Substitutions in a nanobody designed against the histidine utilization repressor

Target, the histidine utilization repressor: MWTVTSVAIDESDVASLYRARGHESAPAYQRVKNLIAEQIVSGRWPEGDQLPSENQLVNSLGLSRMTVNRALRELSADGLVVRLMGVGTFVAERKVSSALFEVRNIADEVTHRGHRHRSEVDFLRAEPAEAIIAHQLGVPEGSPVFHSRVVHFEDDLAIQVEDRHVSPEIAPEYLDQDFTAQTPNNYLMSVAPLGRGEHVVESVLATADECRLLGIGEAEPCLLIHRRTWSEGRLVSTARLVHPGSRYRLEGTFETQ

Starting nanobody (VHH): QVQLVESGGGLVQAGDSLRLSCAASGRLYGLLAMGWFRQAPGKERERVASIIARSGATDYADSVKGRFTISRDNAKRTLYLQMNTLKPEDTAVYYCAAFTFSETAYWGQGTQVTVSS

The site comprised target strand residues, including the hydrophobic V82, L84, V87 and F90, and loops bearing S6, E47 to Q50, G86, A92 and E93. The starting binder met it through L32 in CDR1, framework R47, I52 and R54 in CDR2, and F99, F101 and E103 in CDR3. Numbering is sequential along each chain and follows no antibody scheme. All structures and binding changes were computed, not measured in the laboratory. Each variant was built on, and compared with, the current lead, initially the starting nanobody.

1. The F101W variant was evaluated and predicted to be strongly detrimental. In CDR3, F101 had rested against target E47, G48, A92 and E93. With the larger tryptophan, the binder could not be placed reliably, and the starting design remained the lead.

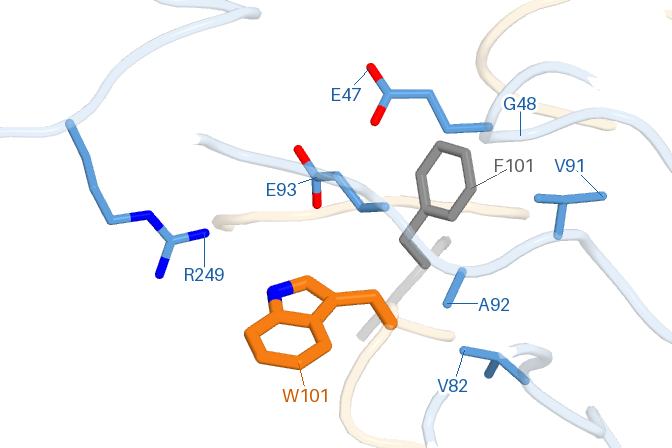
F101W near target E47, G48, A92 and E93, with the old side chain in gray, the new one in orange and target residues in blue. Here and below, any dashes link polar atoms that lie close in one sampled model; the text follows the consensus of the predictions, so the two can differ.

2. Bearing T100I, the binder was predicted to bind less strongly. This CDR3 threonine had only grazed target L84, and the variant gave no dependable binding geometry. Isoleucine replaces a hydroxyl with hydrocarbon bulk, which may have disturbed the loop, but the contacts offered no explanation.

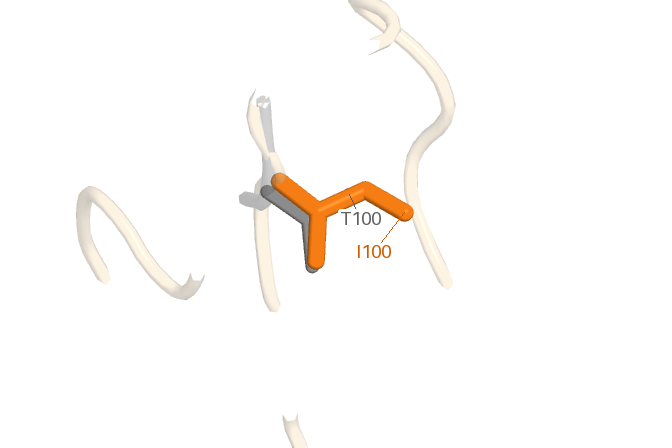
T100I, with no target residue close enough to be drawn.

3. Introduced into CDR2, S50I was a predicted improvement for binding. Serine had made no consistent target contact, whereas isoleucine lay against target V87 in a shifted pose. The longer, nonpolar side chain probably helped cover this hydrophobic strand residue. The variant became the current lead.

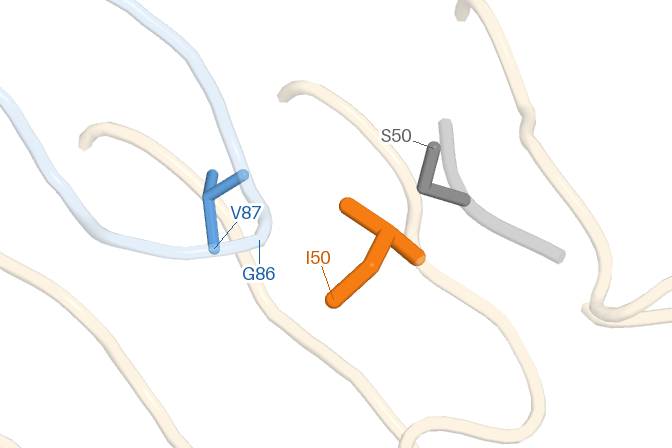
S50I beside target G86 and V87.

4. F101W was evaluated again, now alongside I50, and the computed effect was strongly detrimental. The phenylalanine's contacts with target E47, G48, A92 and E93 again gave way to an uncertain placement of the binder, so the substitution was dropped.

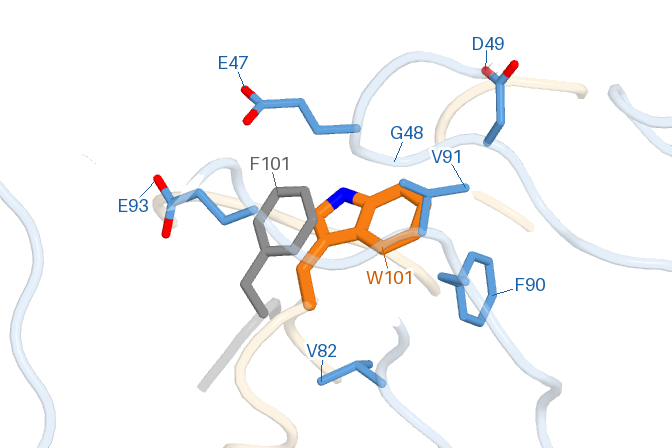
F101W near target E47, G48 and E93, with the variant superposed on the earlier design's pose.

5. With E103A, the binder was expected to bind less strongly. The CDR3 glutamate had lain against target V82 and L84, which alanine scarcely reached. The pose moved, and binder R54 exchanged contact with target G48 for P46. Although charged at its tip, glutamate has a nonpolar stem that may have suited these strand residues.

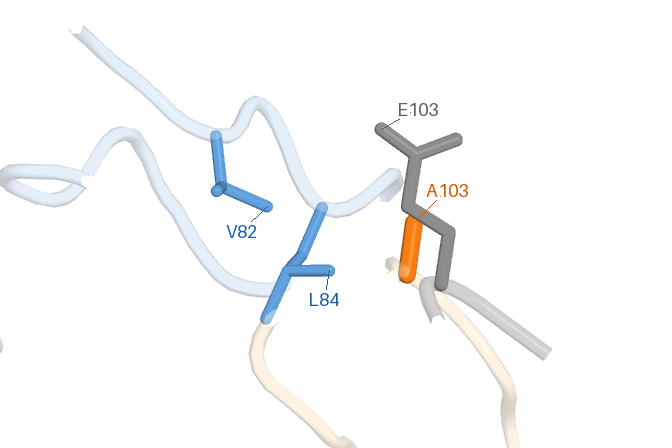
E103A beside target V82 and L84, with the old binder superposed on the new pose.

6. Introduced into the current lead, F101L was a predicted setback. Leucine still met target E47, G48 and E93, but not A92. The binder shifted: its M34 and N74 reached target W2 and its R47 gained contact with G86, while its L32 left L84. Hydrophobicity alone apparently could not replace the flat ring.

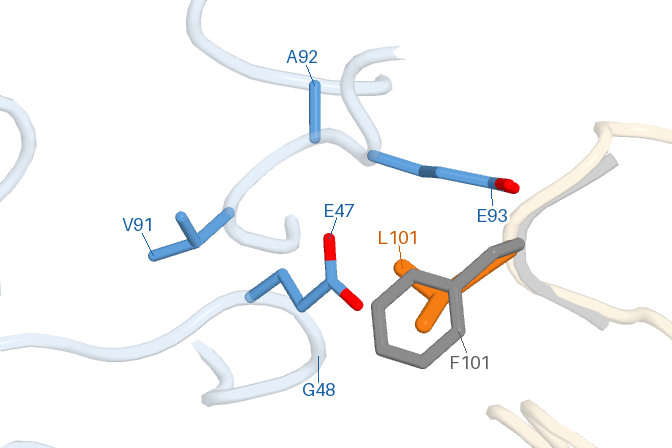
F101L near target E47, G48, A92 and E93, with the old binder superposed on the new pose.

7. The T100I variant of the current lead was evaluated and predicted to be strongly detrimental. As before, threonine only brushed target L84, and isoleucine left the complex poorly defined. So marginal a contact did not account for the loss, suggesting a role for T100 in shaping CDR3.

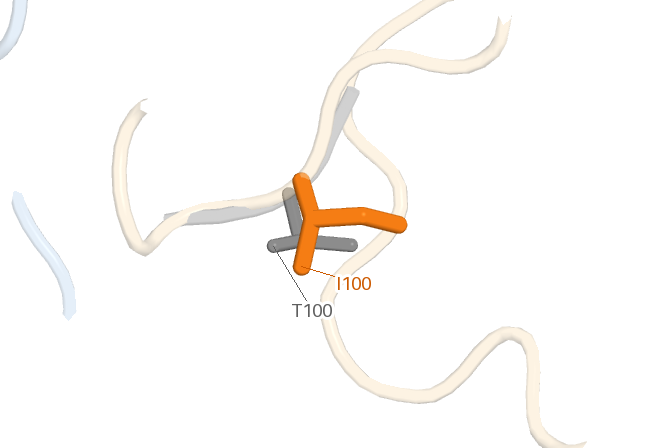
T100I, shown without target residues because none lies close enough.

8. Bearing A33V in CDR1, the binder was predicted to bind more strongly. Alanine had just skimmed target V87, whereas valine settled against target F90 as the pose changed. Framework F37 gained contact with target V87, and binder R47 hydrogen-bonded to that residue's backbone. Binder L32 moved from target L84 to V82, while R54 lost its contact with G48 and its hydrogen bond to the E47 backbone. The added methyl groups plausibly seated the binder better on the hydrophobic strands. This variant, A33V/S50I, became the current lead.

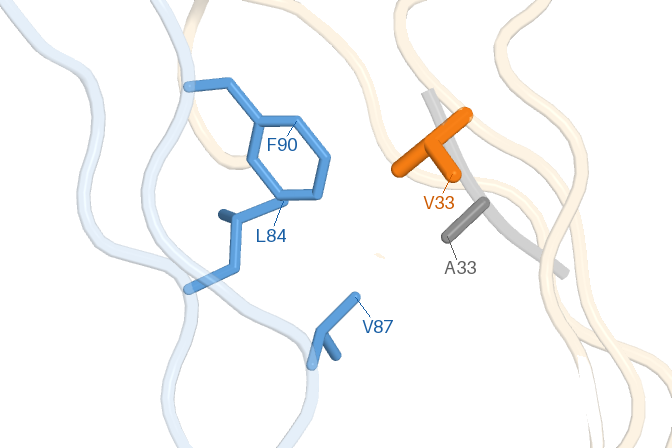
A33V near target L84, V87 and F90.

9. Introduced into this binder, F101D was a large predicted setback. Phenylalanine had contacted target G48, A92 and E93, but with aspartate no trustworthy arrangement emerged. Removing the ring and placing a negative charge near the acidic target E47 and E93 may both have contributed.

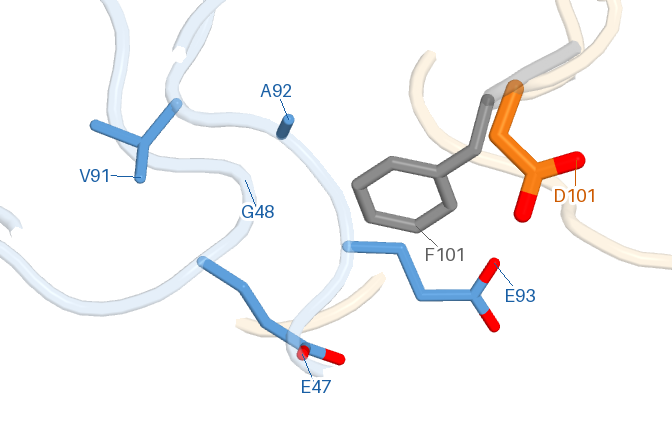
F101D near target E47, G48, A92 and E93, with the variant superposed on the earlier design's pose.

10. The I52T variant was evaluated, and the computed effect was beneficial. In CDR2, isoleucine had touched target G48 and F90; threonine kept only F90, in an altered pose. The contacts did not explain the gain, although a smaller, partly polar side chain may fit better beside the polar target loop. A33V/S50I/I52T became the current lead.

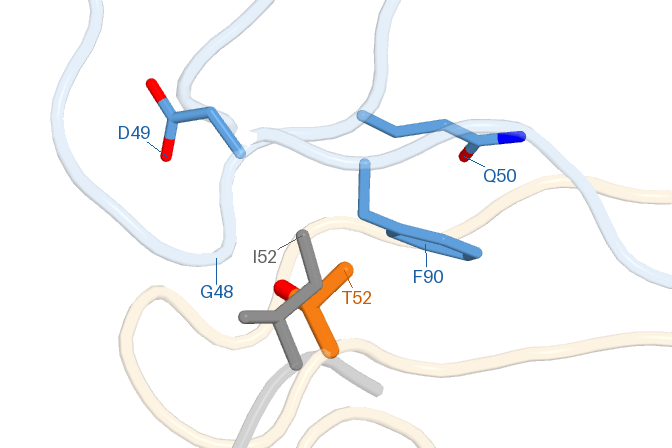
I52T near target G48, D49, Q50 and F90.

11. With F101W in this background, the binder was predicted to bind less strongly. This time tryptophan could be placed, keeping the contacts with target G48, A92 and E93 and adding E47. However, binder L32 lost contact with target V82, so the larger ring may have been accommodated at the expense of neighboring packing.

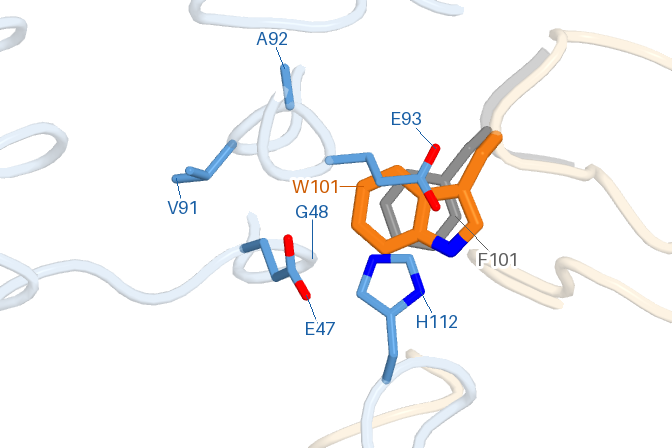
F101W near target E47, G48, A92 and E93, with the old binder superposed on the new pose.

12. Introduced into CDR2, S55Y was a predicted setback for binding. Serine had lightly touched target D49, whereas tyrosine lay against target P46. Aromatic rings often pair well with proline, and the contacts left the loss unexplained.

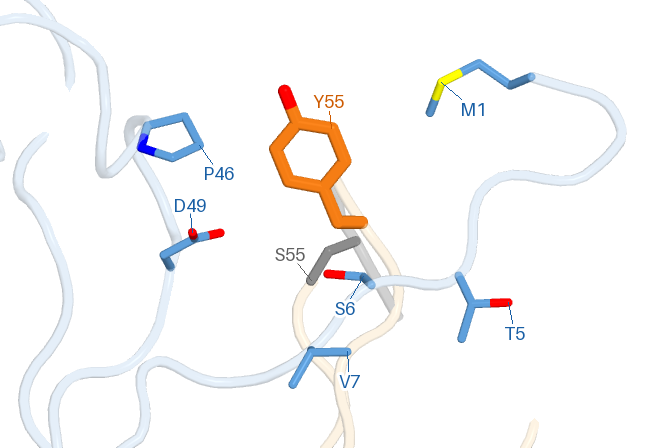
S55Y near target S6, P46 and D49.

13. The F101V variant was evaluated and predicted to be strongly detrimental. Where phenylalanine had met target G48, A92 and E93, valine made only glancing contact with V82 and E93, and the binder shifted. The short, branched side chain was probably unable to span the space between the target loops.

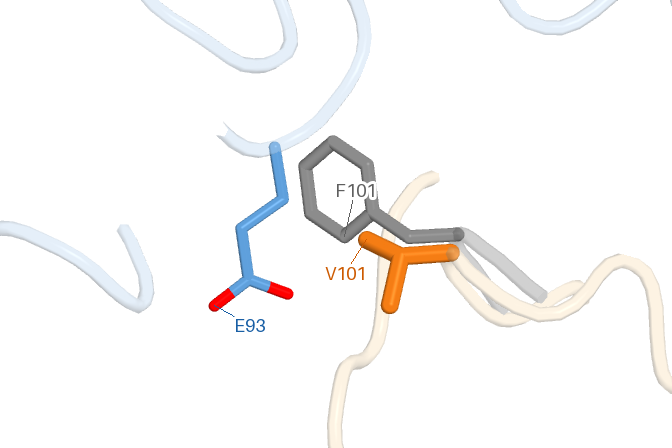
F101V beside target E93, with the old binder superposed on the new pose.

14. Bearing A57V, the binder was expected to bind with essentially unchanged strength. In CDR2, alanine had grazed target S6, and valine made fuller contact with S6 and A8. This N-terminal stretch of the target seemed to offer little reward for extra packing, and the substitution was not carried forward.

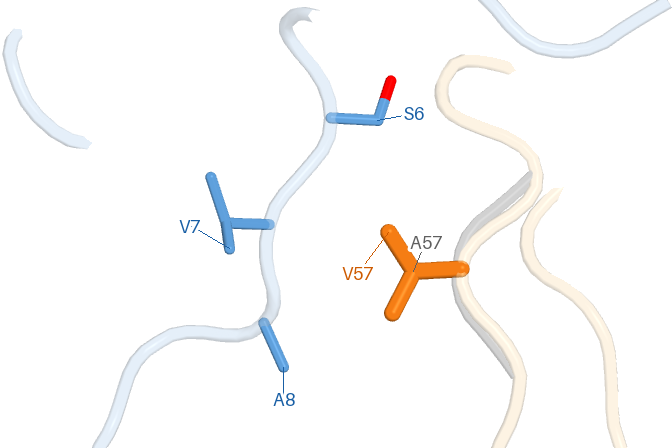
A57V beside target S6, V7 and A8, with the old binder superposed on the new pose.

15. Introduced into CDR1, L32M was a computed setback. Leucine had contacted target G48, V82 and F90, whereas methionine retained only F90. The branched leucine probably filled the junction of loop and strands better than a flexible, linear side chain.

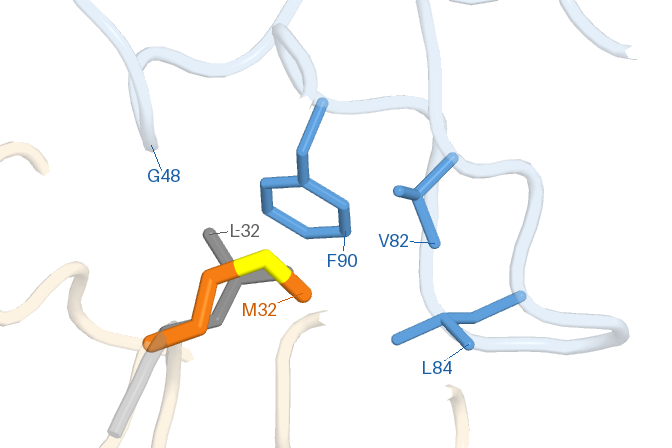
L32M near target G48, V82, L84 and F90, with the old binder superposed on the new pose.

16. The E103F variant was evaluated, and the predicted effect was detrimental. Phenylalanine contacted target V82 and L84 just as glutamate had, so the contacts did not explain the result. Taken with E103A, it suggested that glutamate's length, flexibility or polar tip mattered more than added hydrophobicity.

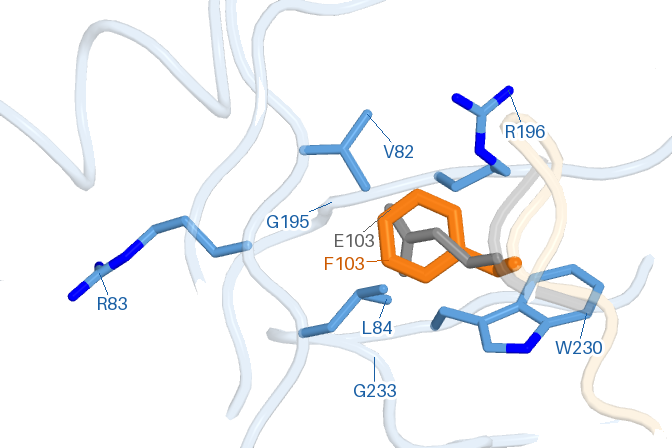
E103F near target V82, R83 and L84, with the old binder superposed on the new pose.

17. With I50A, the binder was predicted to bind less strongly. Isoleucine had covered target V87 and F90, while alanine made no lasting contact. Binder R47 also lost its packing against V87, and binder D59 its packing against target Q50. Like the original serine, alanine appeared too short to reach the hydrophobic surface.

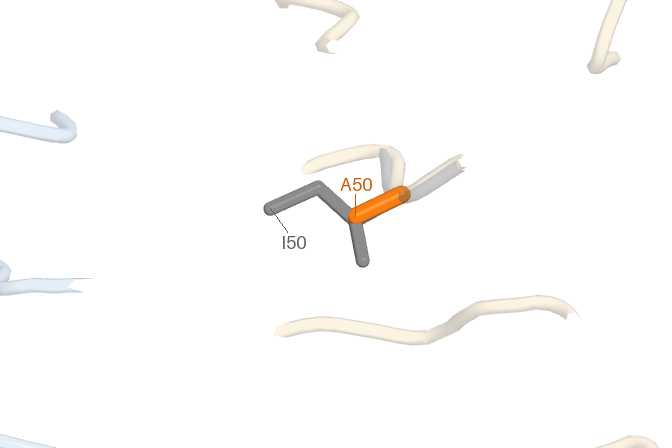
I50A, with the old binder superposed on the new pose and no target residue close enough to be drawn.

The best design overall was A33V/S50I/I52T. It was predicted to bind far better than the starting nanobody, with a confidently modelled interface.

Final nanobody: QVQLVESGGGLVQAGDSLRLSCAASGRLYGLLVMGWFRQAPGKERERVAIITARSGATDYADSVKGRFTISRDNAKRTLYLQMNTLKPEDTAVYYCAAFTFSETAYWGQGTQVTVSS

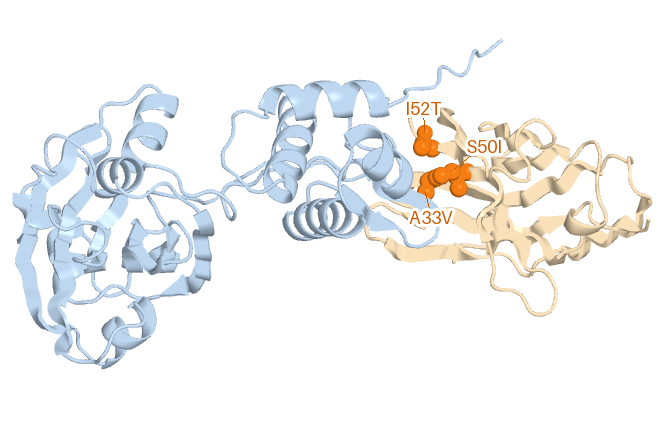
The final complex, with the target in pale blue, the binder in pale orange and the side chains changed by A33V/S50I/I52T as orange spheres.

The predictions favored closely fitted nonpolar coverage of target V82, L84, V87 and F90. Binder L32, V33, F37, I50 and F99 supplied it, with a branched leucine preferred at position 32, and valine at 33 and isoleucine at 50 preferred to smaller residues. Threonine was favored over isoleucine at 52, beside target F90. In CDR3, phenylalanine at 101, against target G48, A92 and E93, outperformed every replacement tried, and glutamate was preferred at 103, against V82 and L84. Binder R47 hydrogen-bonded to the target V87 backbone, R54 formed a salt bridge with target E47, and D59 hydrogen-bonded to target Q50, although these positions, like 37 and 99, were never varied.

The predictions argued against larger, smaller or acidic residues at 101, isoleucine at 100, alanine at 50, methionine at 32, tyrosine at 55, and alanine or phenylalanine at 103. Extra bulk at 57 brought no predicted benefit. Added side-chain volume was favored only where it reached target V87 and F90.